Engineer: The target is a DUF2513 domain-containing protein, or possibly one domain of it: MVFQPNEDYNKMVMLYIRDNLTYRSSGKPIIIKPRHIWSCNKNCDYLLICLTVEYLCIKGLLIRQRNDVSPKATNIIGISEIGFEYIDLIENSSIWDKVKTGFSVDKFLSFINTGLSIAEIITKLSL

The starting nanobody, numbered sequentially along its chain, is: QVQLQESGGGLVQAGGSLRLSCAKSGRTLSGYPMGWFRQAPGKEREFVAAINYRGNIANYADSVKGRFTILRDKGMNTAYLQMNSLEPEDTAVYYCAAGGGSRSGGYYFSFWGQGTQVTVSS

Co-folded model of the target and the binder:
């Protein structure tokens, strides 16, 4: 099976983690696992969720506890700065309407690496 | 890069109140999870409070529950720590923190302010 990124899964995973990441009274994050995401999205393919989480970790949008674990064993502990910038883009309705056709995480990352602001990236993705 | 600037520290008598502020600036407009930590002389930095991205879930250290409240503004660029019923044991440098995925210091906040001193006299 060849994994191909699915932008709807990328969005669903990122927004789920943004909404559900919390902390213990010790200040340590409560770990989120792919099965937690799937339990709230049971119409979705569980393996595709696992692979999407791994993909987002590898691309640097999500932070996992260990890098050398299988996709099903991923322990998610946070969202990176770039991950929050991705969320800014996908949650701005005027922005999302301009870029959702032809949008990919890889295209987003290519613009982030140039140091452009979110507004400048949106302009370039919309042209 | 995200930058954090604390304010509102100072000297207060026991039983008093202070409100700390933390202004977030930087390239992203998105709200991060934000938190407050403190470090008393000779002690390790300890967790005080955290608030999630949406501002609807807050978590507190047991030592401050019921006395401290973490809040954030609707623009998600400022977090506050309302500290009531202050005691001399609350004396510390208070640090603002924001999430972004680093595991610095055993906590998962990437960005830290320089700290603001709170001193509670008896």
């Amino acid at each position: 099976m060849v994994f191909q990124p699915n932008e709807d899964y990328n969005k669903m995973v990122m927004l789920y983690i943004r909404d559900n990441l919390t902390y213990r009274s010790s200040g340590k994050p409560i770990i989120i696992k792919p099965r937690h995401i799937w339990s709230c999205n049971k119409n979705c393919d569980y393996l595709l969720i696992c692979l999407t989480v791994e993909y987002l970790c590898i691309k640097g949008l999500l932070i996992r506890q260990r890098n050398d674990v299988s996709p099903k064993a991923t322990n998610i502990i946070g969202i990176s700065e770039i991950g929050f910038e991705y969320i800014d883009l996908i949650e701005n309705s005027s922005i999302w309407d301009k870029v959702k056709t032809g949008f990919s995480v890889d295209k987003f990352l290519s613009f982030i690496n140039t140091g452009l602001s979110i507004a400048e990236i949106i302009t370039k993705l919309s042209l | 890069q995200v930058q954090l600037q604390e304010s509102g520290g100072g000297l207060v008598q026991a039983g008093g109140s202070l409100r700390l502020s933390c202004a977030k600036s930087g390239r992203t407009l998105s709200g991060y999870p934000m938190g407050w930590f403190r470090q008393a002389p000779g002690k390790e930095r300890e967790f005080v409070a955290a608030i999630n991205y949406r501002g609807n879930i807050a978590n507190y250290a047991d030592s401050v529950k019921g006395r401290f409240t973490i809040l954030r503004d609707k623009g998600m660029n400022t977090a506050y720590l309302q500290m009531n019923s202050l005691e001399p044991e609350d004396t510390a440098v208070y640090y603002c923190a924001a999430g972004g995925g680093s595991r610095s210091g055993g906590y998962y906040f990437s960005f830290w302010g320089q700290g603001t001193q709170v001193t509670v006299s008896s």

Analyst: None of these binders has been made or assayed, so every structure and binding effect here is a prediction.

Engineer: The first round makes R27I and Y108E. In CDR1, Arg27 forms a salt bridge with target Glu85 and a hydrogen bond to the backbone of target Leu116. In CDR3, Tyr108 rests on target Pro29 and Ile77. What happens?

Analyst: Predicted affinity falls. Neither new residue keeps a steady contact, although binder Tyr107 takes over Pro29 and Ile77. Losing the salt bridge and putting a charge beside a nonpolar patch may both contribute. The starting design remains the parent.

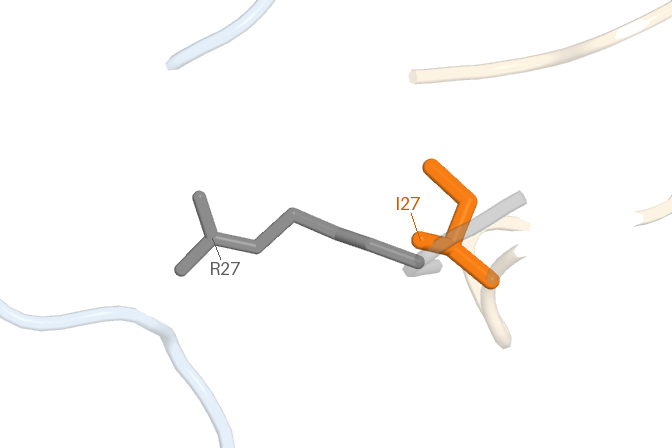
R27I is shown with the old binder laid onto the new pose, the old side chain gray and the new orange; target residues, blue elsewhere, are too distant to draw. Here and below, any dashes link polar atoms that lie close in one sampled model; only those that persist from model to model count as bonds in the text.

Engineer: What about Y32H, Y53L and R103N? Tyr32 lies against target Phe84 and Tyr53 in CDR2 against target Arg18, while Arg103 only grazes target Gln65 and Ile77.

Analyst: The variant ranks worse and has no reliable placement on the target, so its contacts are unknown. Shrinking the two packed tyrosines is a plausible cause, but the three mutations cannot be separated.

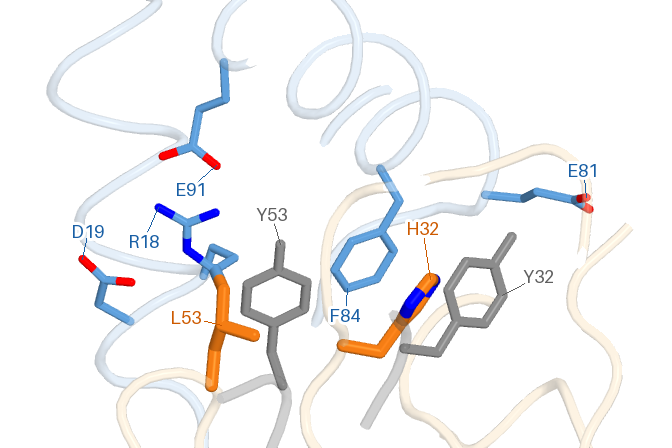
Y53L and Y32H appear with target Arg18, Asp19, Glu81 and Phe84.

Engineer: Next come L29E and G101Y. Leu29 hydrogen-bonds through its backbone to target Asp88, and Gly101 in CDR3 brushes target Ile63 and Ile79.

Analyst: The pair is predicted to be harmful. Glu29 keeps the backbone bond and Tyr101 settles against Ile63, so the contacts do not explain it. Perhaps glutamate is unwelcome beside an acidic target helix, or CDR3 needs glycine's flexibility.

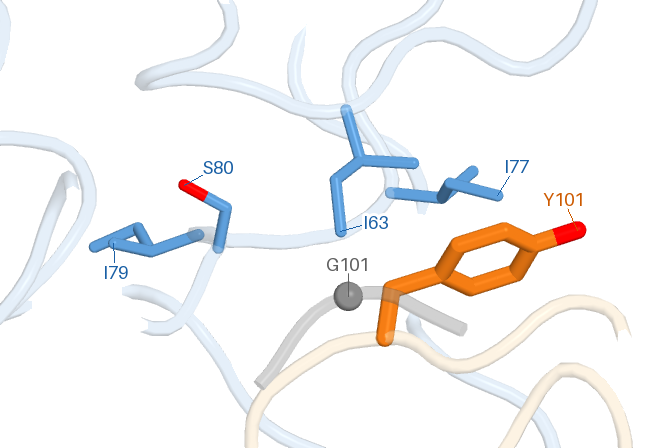
G101Y is shown near target Ile63, Ile77 and Ile79.

Engineer: And P33F with G101W? Pro33 in CDR1 sits against target Tyr23 and Phe84, and Gly101 has only its glancing contacts.

Analyst: The predicted effect is strongly negative, and no trustworthy pose emerges. Two large rings replace compact residues close to the target, so crowding is a reasonable guess.

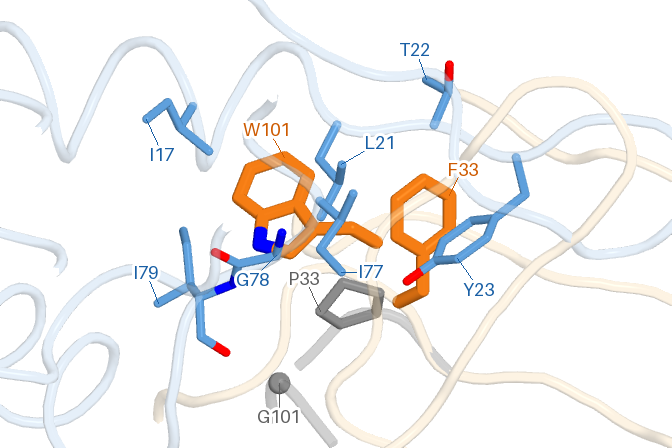
G101W and P33F are laid onto the parent's pose, with target Leu21, Tyr23, Ile77 and Ile79.

Engineer: This round combines T28D and A50Q. Thr28 touches target Glu85 and hydrogen-bonds to target Asp88. Ala50 in CDR2 meets target Tyr23.

Analyst: Predicted affinity falls sharply, and the binding arrangement is uncertain. Aspartate would put negative charge beside two acids, and glutamine may not fit where a methyl group meets the ring. Either could be responsible.

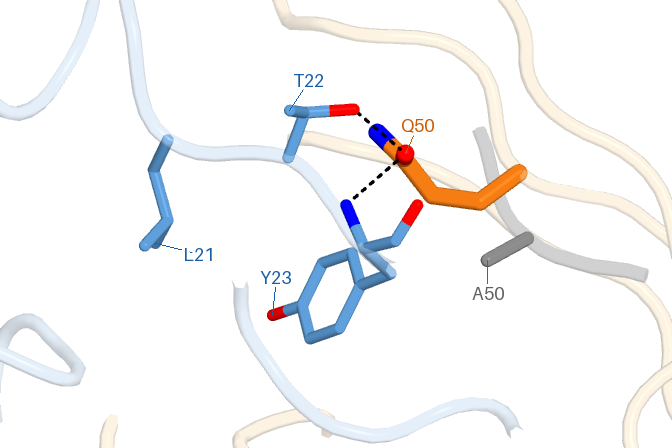
A50Q is drawn with target Leu21, Thr22 and Tyr23.

Engineer: How do L29I and G106D fare? Leu29 has its backbone bond to target Asp88, and Gly106 in CDR3 just reaches target Lys28.

Analyst: They are predicted to be harmless, with no gain, so the parent stays. Ile29 keeps the bond, which does not involve its side chain. Asp106 makes no lasting contact, even with the lysine.

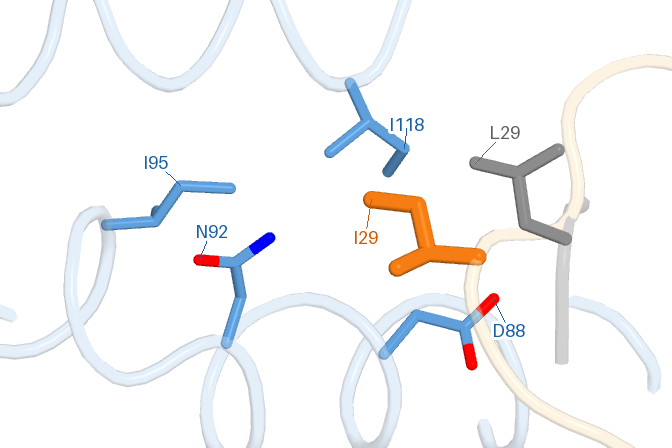
L29I appears with target Asp88, Asn92, Ile95 and Ile118.

Engineer: Now take R27K, Y107I and Y108L. Arg27 pairs with target Glu85, Tyr107 leans on target Gly27, and Tyr108 covers target Pro29 and Ile77.

Analyst: This set ranks worse, with a pose too doubtful to read. Lysine keeps the charge but may not reproduce arginine's hydrogen bonds, and removing both rings could alter how CDR3 sits.

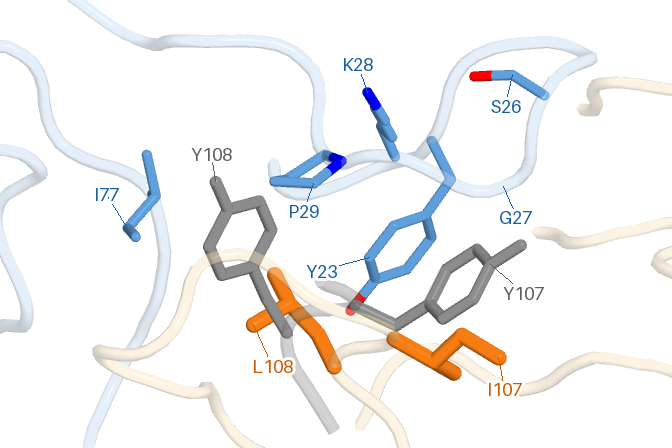
Y108L and Y107I are shown with target Tyr23, Gly27, Pro29 and Ile77.

Engineer: Suppose Y108L, at that same patch, comes with I57L instead. Ile57 in CDR2 rests against target Thr22.

Analyst: Predicted affinity is about level, and neither mutation is kept. Leu108 still covers Pro29 and Ile77, while Leu57 only skims target Asp19 and Thr22. The patch seems to accept a nonaromatic hydrophobic residue, which points suspicion for the previous round toward R27K or Y107I.

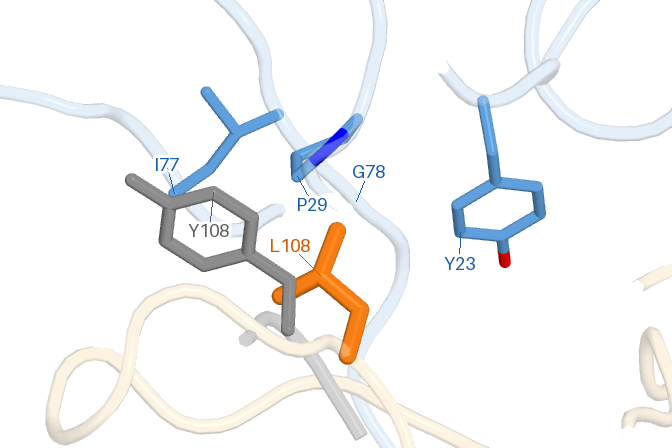
Y108L is drawn beside target Tyr23, Pro29 and Ile77.

Engineer: What do S30H and A50F do? Ser30 in CDR1 touches target Phe84 and bonds to target Asp88 through both backbone and hydroxyl. Ala50 meets target Tyr23.

Analyst: Their predicted effect is negative, and the binder cannot be placed with confidence. Histidine may spoil serine's compact hydrogen-bond geometry. Both larger residues tried at position 50 accompany losses, hinting at limited room, though neither comes alone.

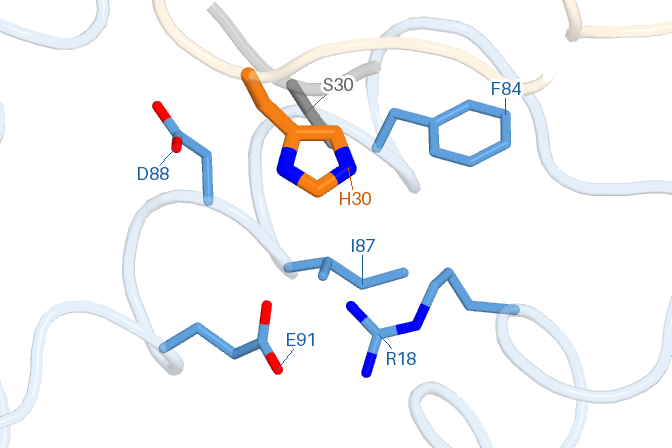
S30H appears with target Arg18, Phe84, Asp88 and Glu91.

Engineer: Consider R54K and R103E. Arg54 in CDR2 forms a salt bridge with target Asp19, and Arg103 lightly touches target Gln65 and Ile77.

Analyst: The ranking hardly moves, so the parent is unchanged. Lys54 keeps the salt bridge and also lies against Asp19, while Glu103 merely grazes target Arg64. Either positive residue appears to serve at 54, and 103 seems peripheral in this pose.

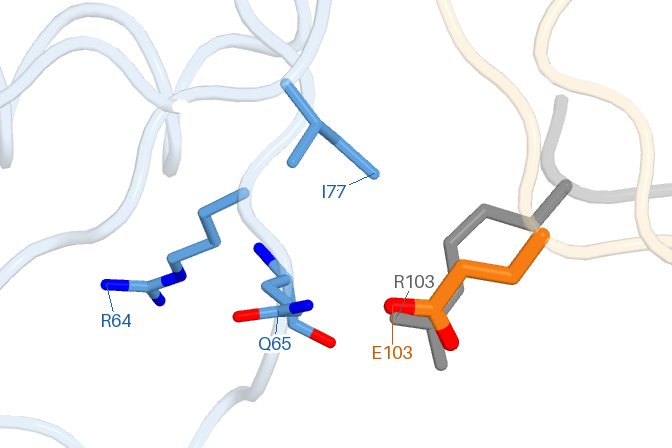
R103E is shown with target Arg64, Gln65 and Ile77.

Engineer: Next are S102T and Y108W, both in CDR3. Ser102 has no steady target contact, and Tyr108 lies on target Pro29 and Ile77.

Analyst: Predicted affinity rises, and this variant becomes the parent. Thr102 also makes no steady contact, while Trp108 occupies the same patch. Its larger ring may cover that nonpolar surface better, though threonine could help by shaping the loop.

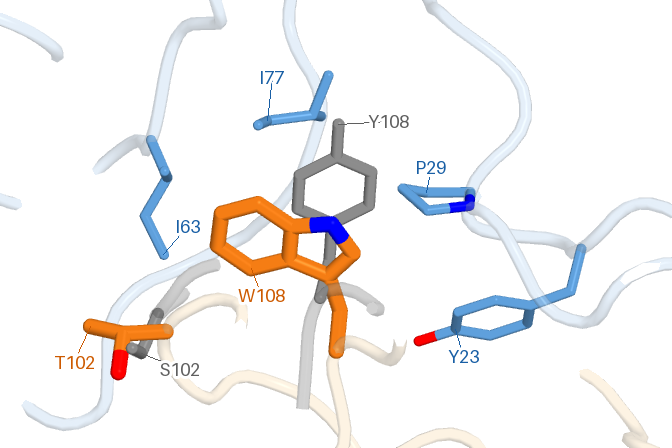
Y108W and S102T are drawn with target Tyr23, Pro29, Ile63 and Ile77.

Engineer: What about Y32L, P33V and R54K? In this parent, Tyr32 touches target Phe84, Pro33 meets target Leu21 and Tyr23, and Arg54 pairs with target Asp19.

Analyst: The combination is predicted to be helpful, and all three carry forward. Each new residue keeps those partners, with Lys54 adding packing against Asp19. Binder Leu29 now lies against target Phe84 and Glu85, and Ser30 regains its backbone bond to target Asp88. CDR1 may be seating better on that helix, but no single mutation can take the credit.

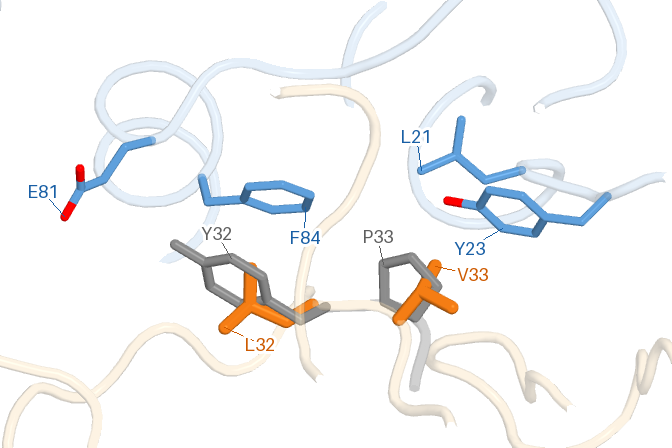
P33V and Y32L appear with target Leu21, Tyr23, Glu81 and Phe84.

Engineer: This round makes S30N and Y53V. Ser30 holds target Asp88 by backbone and side chain, and Tyr53 lies along target Arg18.

Analyst: It ranks far worse, leaving no dependable pose. Asparagine may be too long to copy serine's bonding, and valine lacks the flat face that a ring offers to arginine.

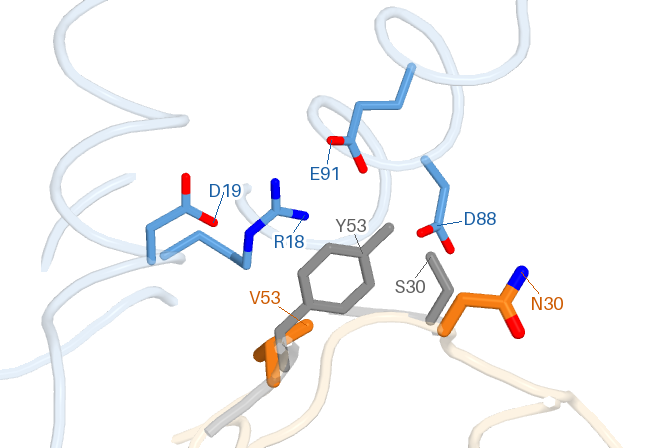
S30N and Y53V are shown with target Arg18, Asp19, Asp88 and Glu91.

Engineer: And Y107S with W108Y? Tyr107 has no stable contact in the current parent, and Trp108 covers target Pro29 and Ile77.

Analyst: The predicted effect is positive, making this the new parent. Ser107 has no steady partner, but Tyr108 takes a new position, against target Tyr23 and hydrogen-bonded to the backbone of target Thr22. Binder framework residue Phe37 also reaches Tyr23, while Val33 leaves it and binder Phe47 lets go of target Ser26 and Gly27. The starting design also has Tyr108, so its new role probably depends on its surroundings, perhaps the smaller neighbor at 107.

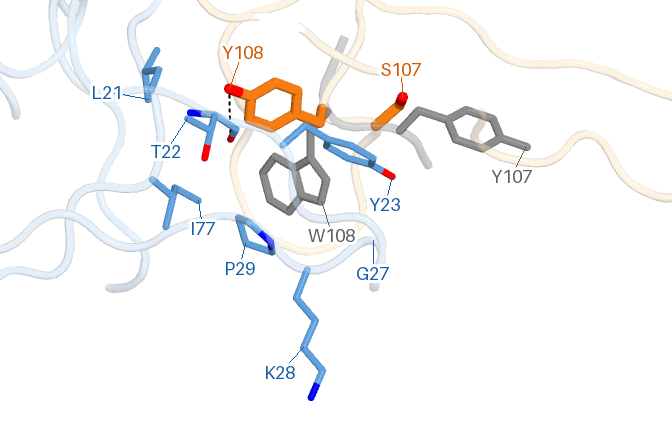
W108Y and Y107S are drawn with target Thr22, Tyr23, Pro29 and Ile77.

Engineer: Now come V33P, K54R and S107G. Val33 touches target Leu21, Lys54 pairs with target Asp19, and Ser107 has no steady contact.

Analyst: Predicted affinity falls steeply. Pro33 meets target Tyr23 and Phe84, Arg54 keeps the salt bridge, and Gly107 stays unengaged. However, binder Phe37 and Phe47 both lose Tyr23, and binder Gly100 loses a backbone bond to target Ile79. Since arginine and lysine seem interchangeable in an earlier round, proline or glycine more likely disturbs the fit.

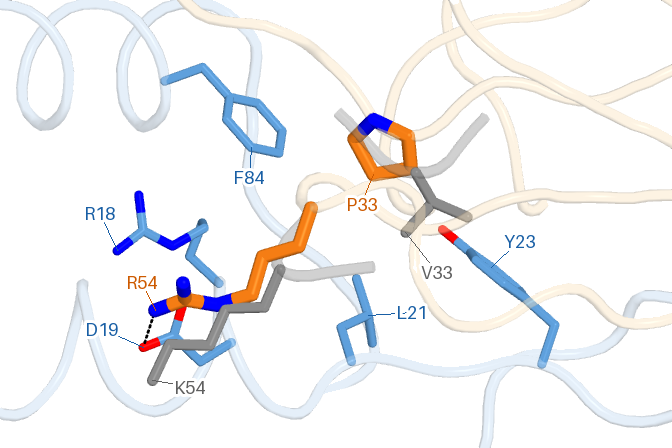
V33P and K54R appear with target Asp19, Leu21, Tyr23 and Phe84.

Engineer: How about R27N and Y108N? Arg27 now forms salt bridges with target Glu81 and Glu85, and Tyr108 engages target Thr22 and Tyr23.

Analyst: They are predicted to be very harmful. Asn27 holds nothing steadily. Asn108 still touches Tyr23 but bonds to the backbone of target Ile77 instead, while binder Phe37 loses Tyr23 and binder Phe111 loses Glu81. The lost charge pairing and the lost ring may both matter.

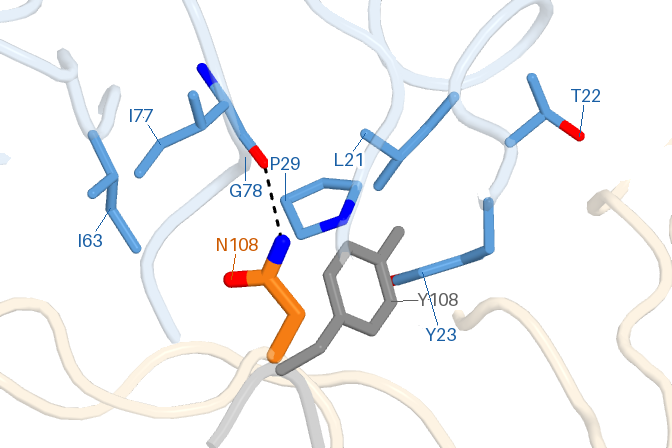
Y108N is shown with target Thr22, Tyr23, Pro29 and Ile77.

Engineer: Take Y53D and F111L. Tyr53 rests on target Arg18, and Phe111 in CDR3 on target Glu81.

Analyst: The variant ranks far worse, with no placement firm enough to interpret. Aspartate could in principle pair with Arg18, but it removes the ring and brings negative charge near target Asp19. The smaller Leu111 may add to the loss.

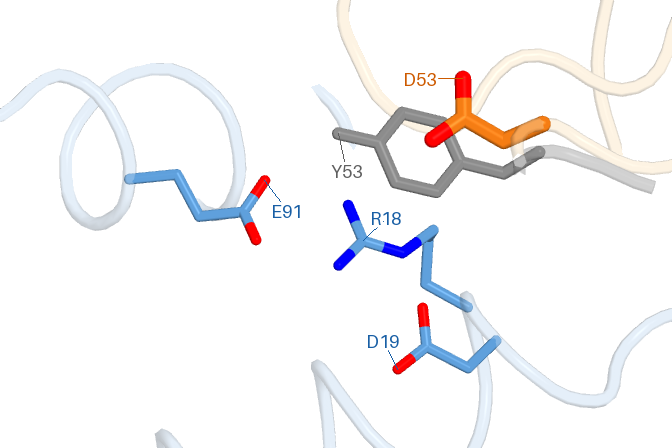
Y53D is drawn with target Arg18, Asp19 and Glu91.

Engineer: What happens with S30I and Y53F? Ser30 hydrogen-bonds to target Asp88, and Tyr53 lies against target Arg18.

Analyst: The predicted effect is strongly negative. Phe53 stays on Arg18, but Ile30 only brushes target Asp88 and Glu91. Binder Leu29 also loses its bond to Asp88, and Arg27 its salt bridge to target Glu81. That pattern suggests Ser30 anchors CDR1, although a cost from Y53F cannot be excluded.

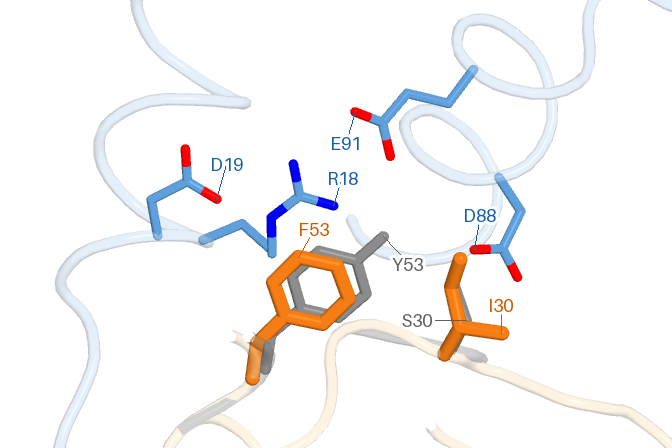
Y53F and S30I appear with target Arg18, Asp19, Asp88 and Glu91.

Engineer: Which design is best overall?

Analyst: The one carrying Y32L, P33V, R54K, S102T and Y107S, with position 108 back to tyrosine. It ranks far better than the start and has a confidently predicted interface: QVQLQESGGGLVQAGGSLRLSCAKSGRTLSGLVMGWFRQAPGKEREFVAAINYKGNIANYADSVKGRFTILRDKGMNTAYLQMNSLEPEDTAVYYCAAGGGTRSGGSYFSFWGQGTQVTVSS

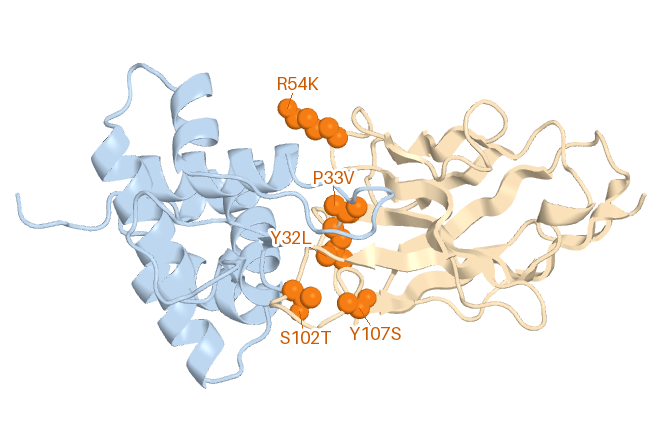
The whole final complex shows the target in pale blue, the binder in pale orange and the side chains that differ from the start as orange spheres.

Engineer: What does this target want from a binder?

Analyst: Along the target's acidic helix, the predictions favor arginine at binder position 27 for Glu81 and Glu85, a small hydroxyl at 30 for Asp88, and leucines at 29 and 32 against Phe84. Binder Phe111 also rests on Glu81. For target Arg18 and Asp19, they favor an aromatic ring at 53 and a positive charge at 54.

Around target Tyr23, they favor a largely aromatic enclosure of binder Phe37, Phe47, Tyr108 and Phe109, with a small Ala50. Val33 against target Leu21 and serine at 107 accompany that arrangement. Binder Asn52, Asn59, Gly100 and Tyr108 add hydrogen bonds to the target's backbone.

Because the mutations come in groups, each preference is an inference. With that caution, the predictions argue against acids at 28 or 29, bulky residues at 30, 33, 50 or 101, removing the charge at 27 or the ring at 53, and nonaromatic polar residues at 108.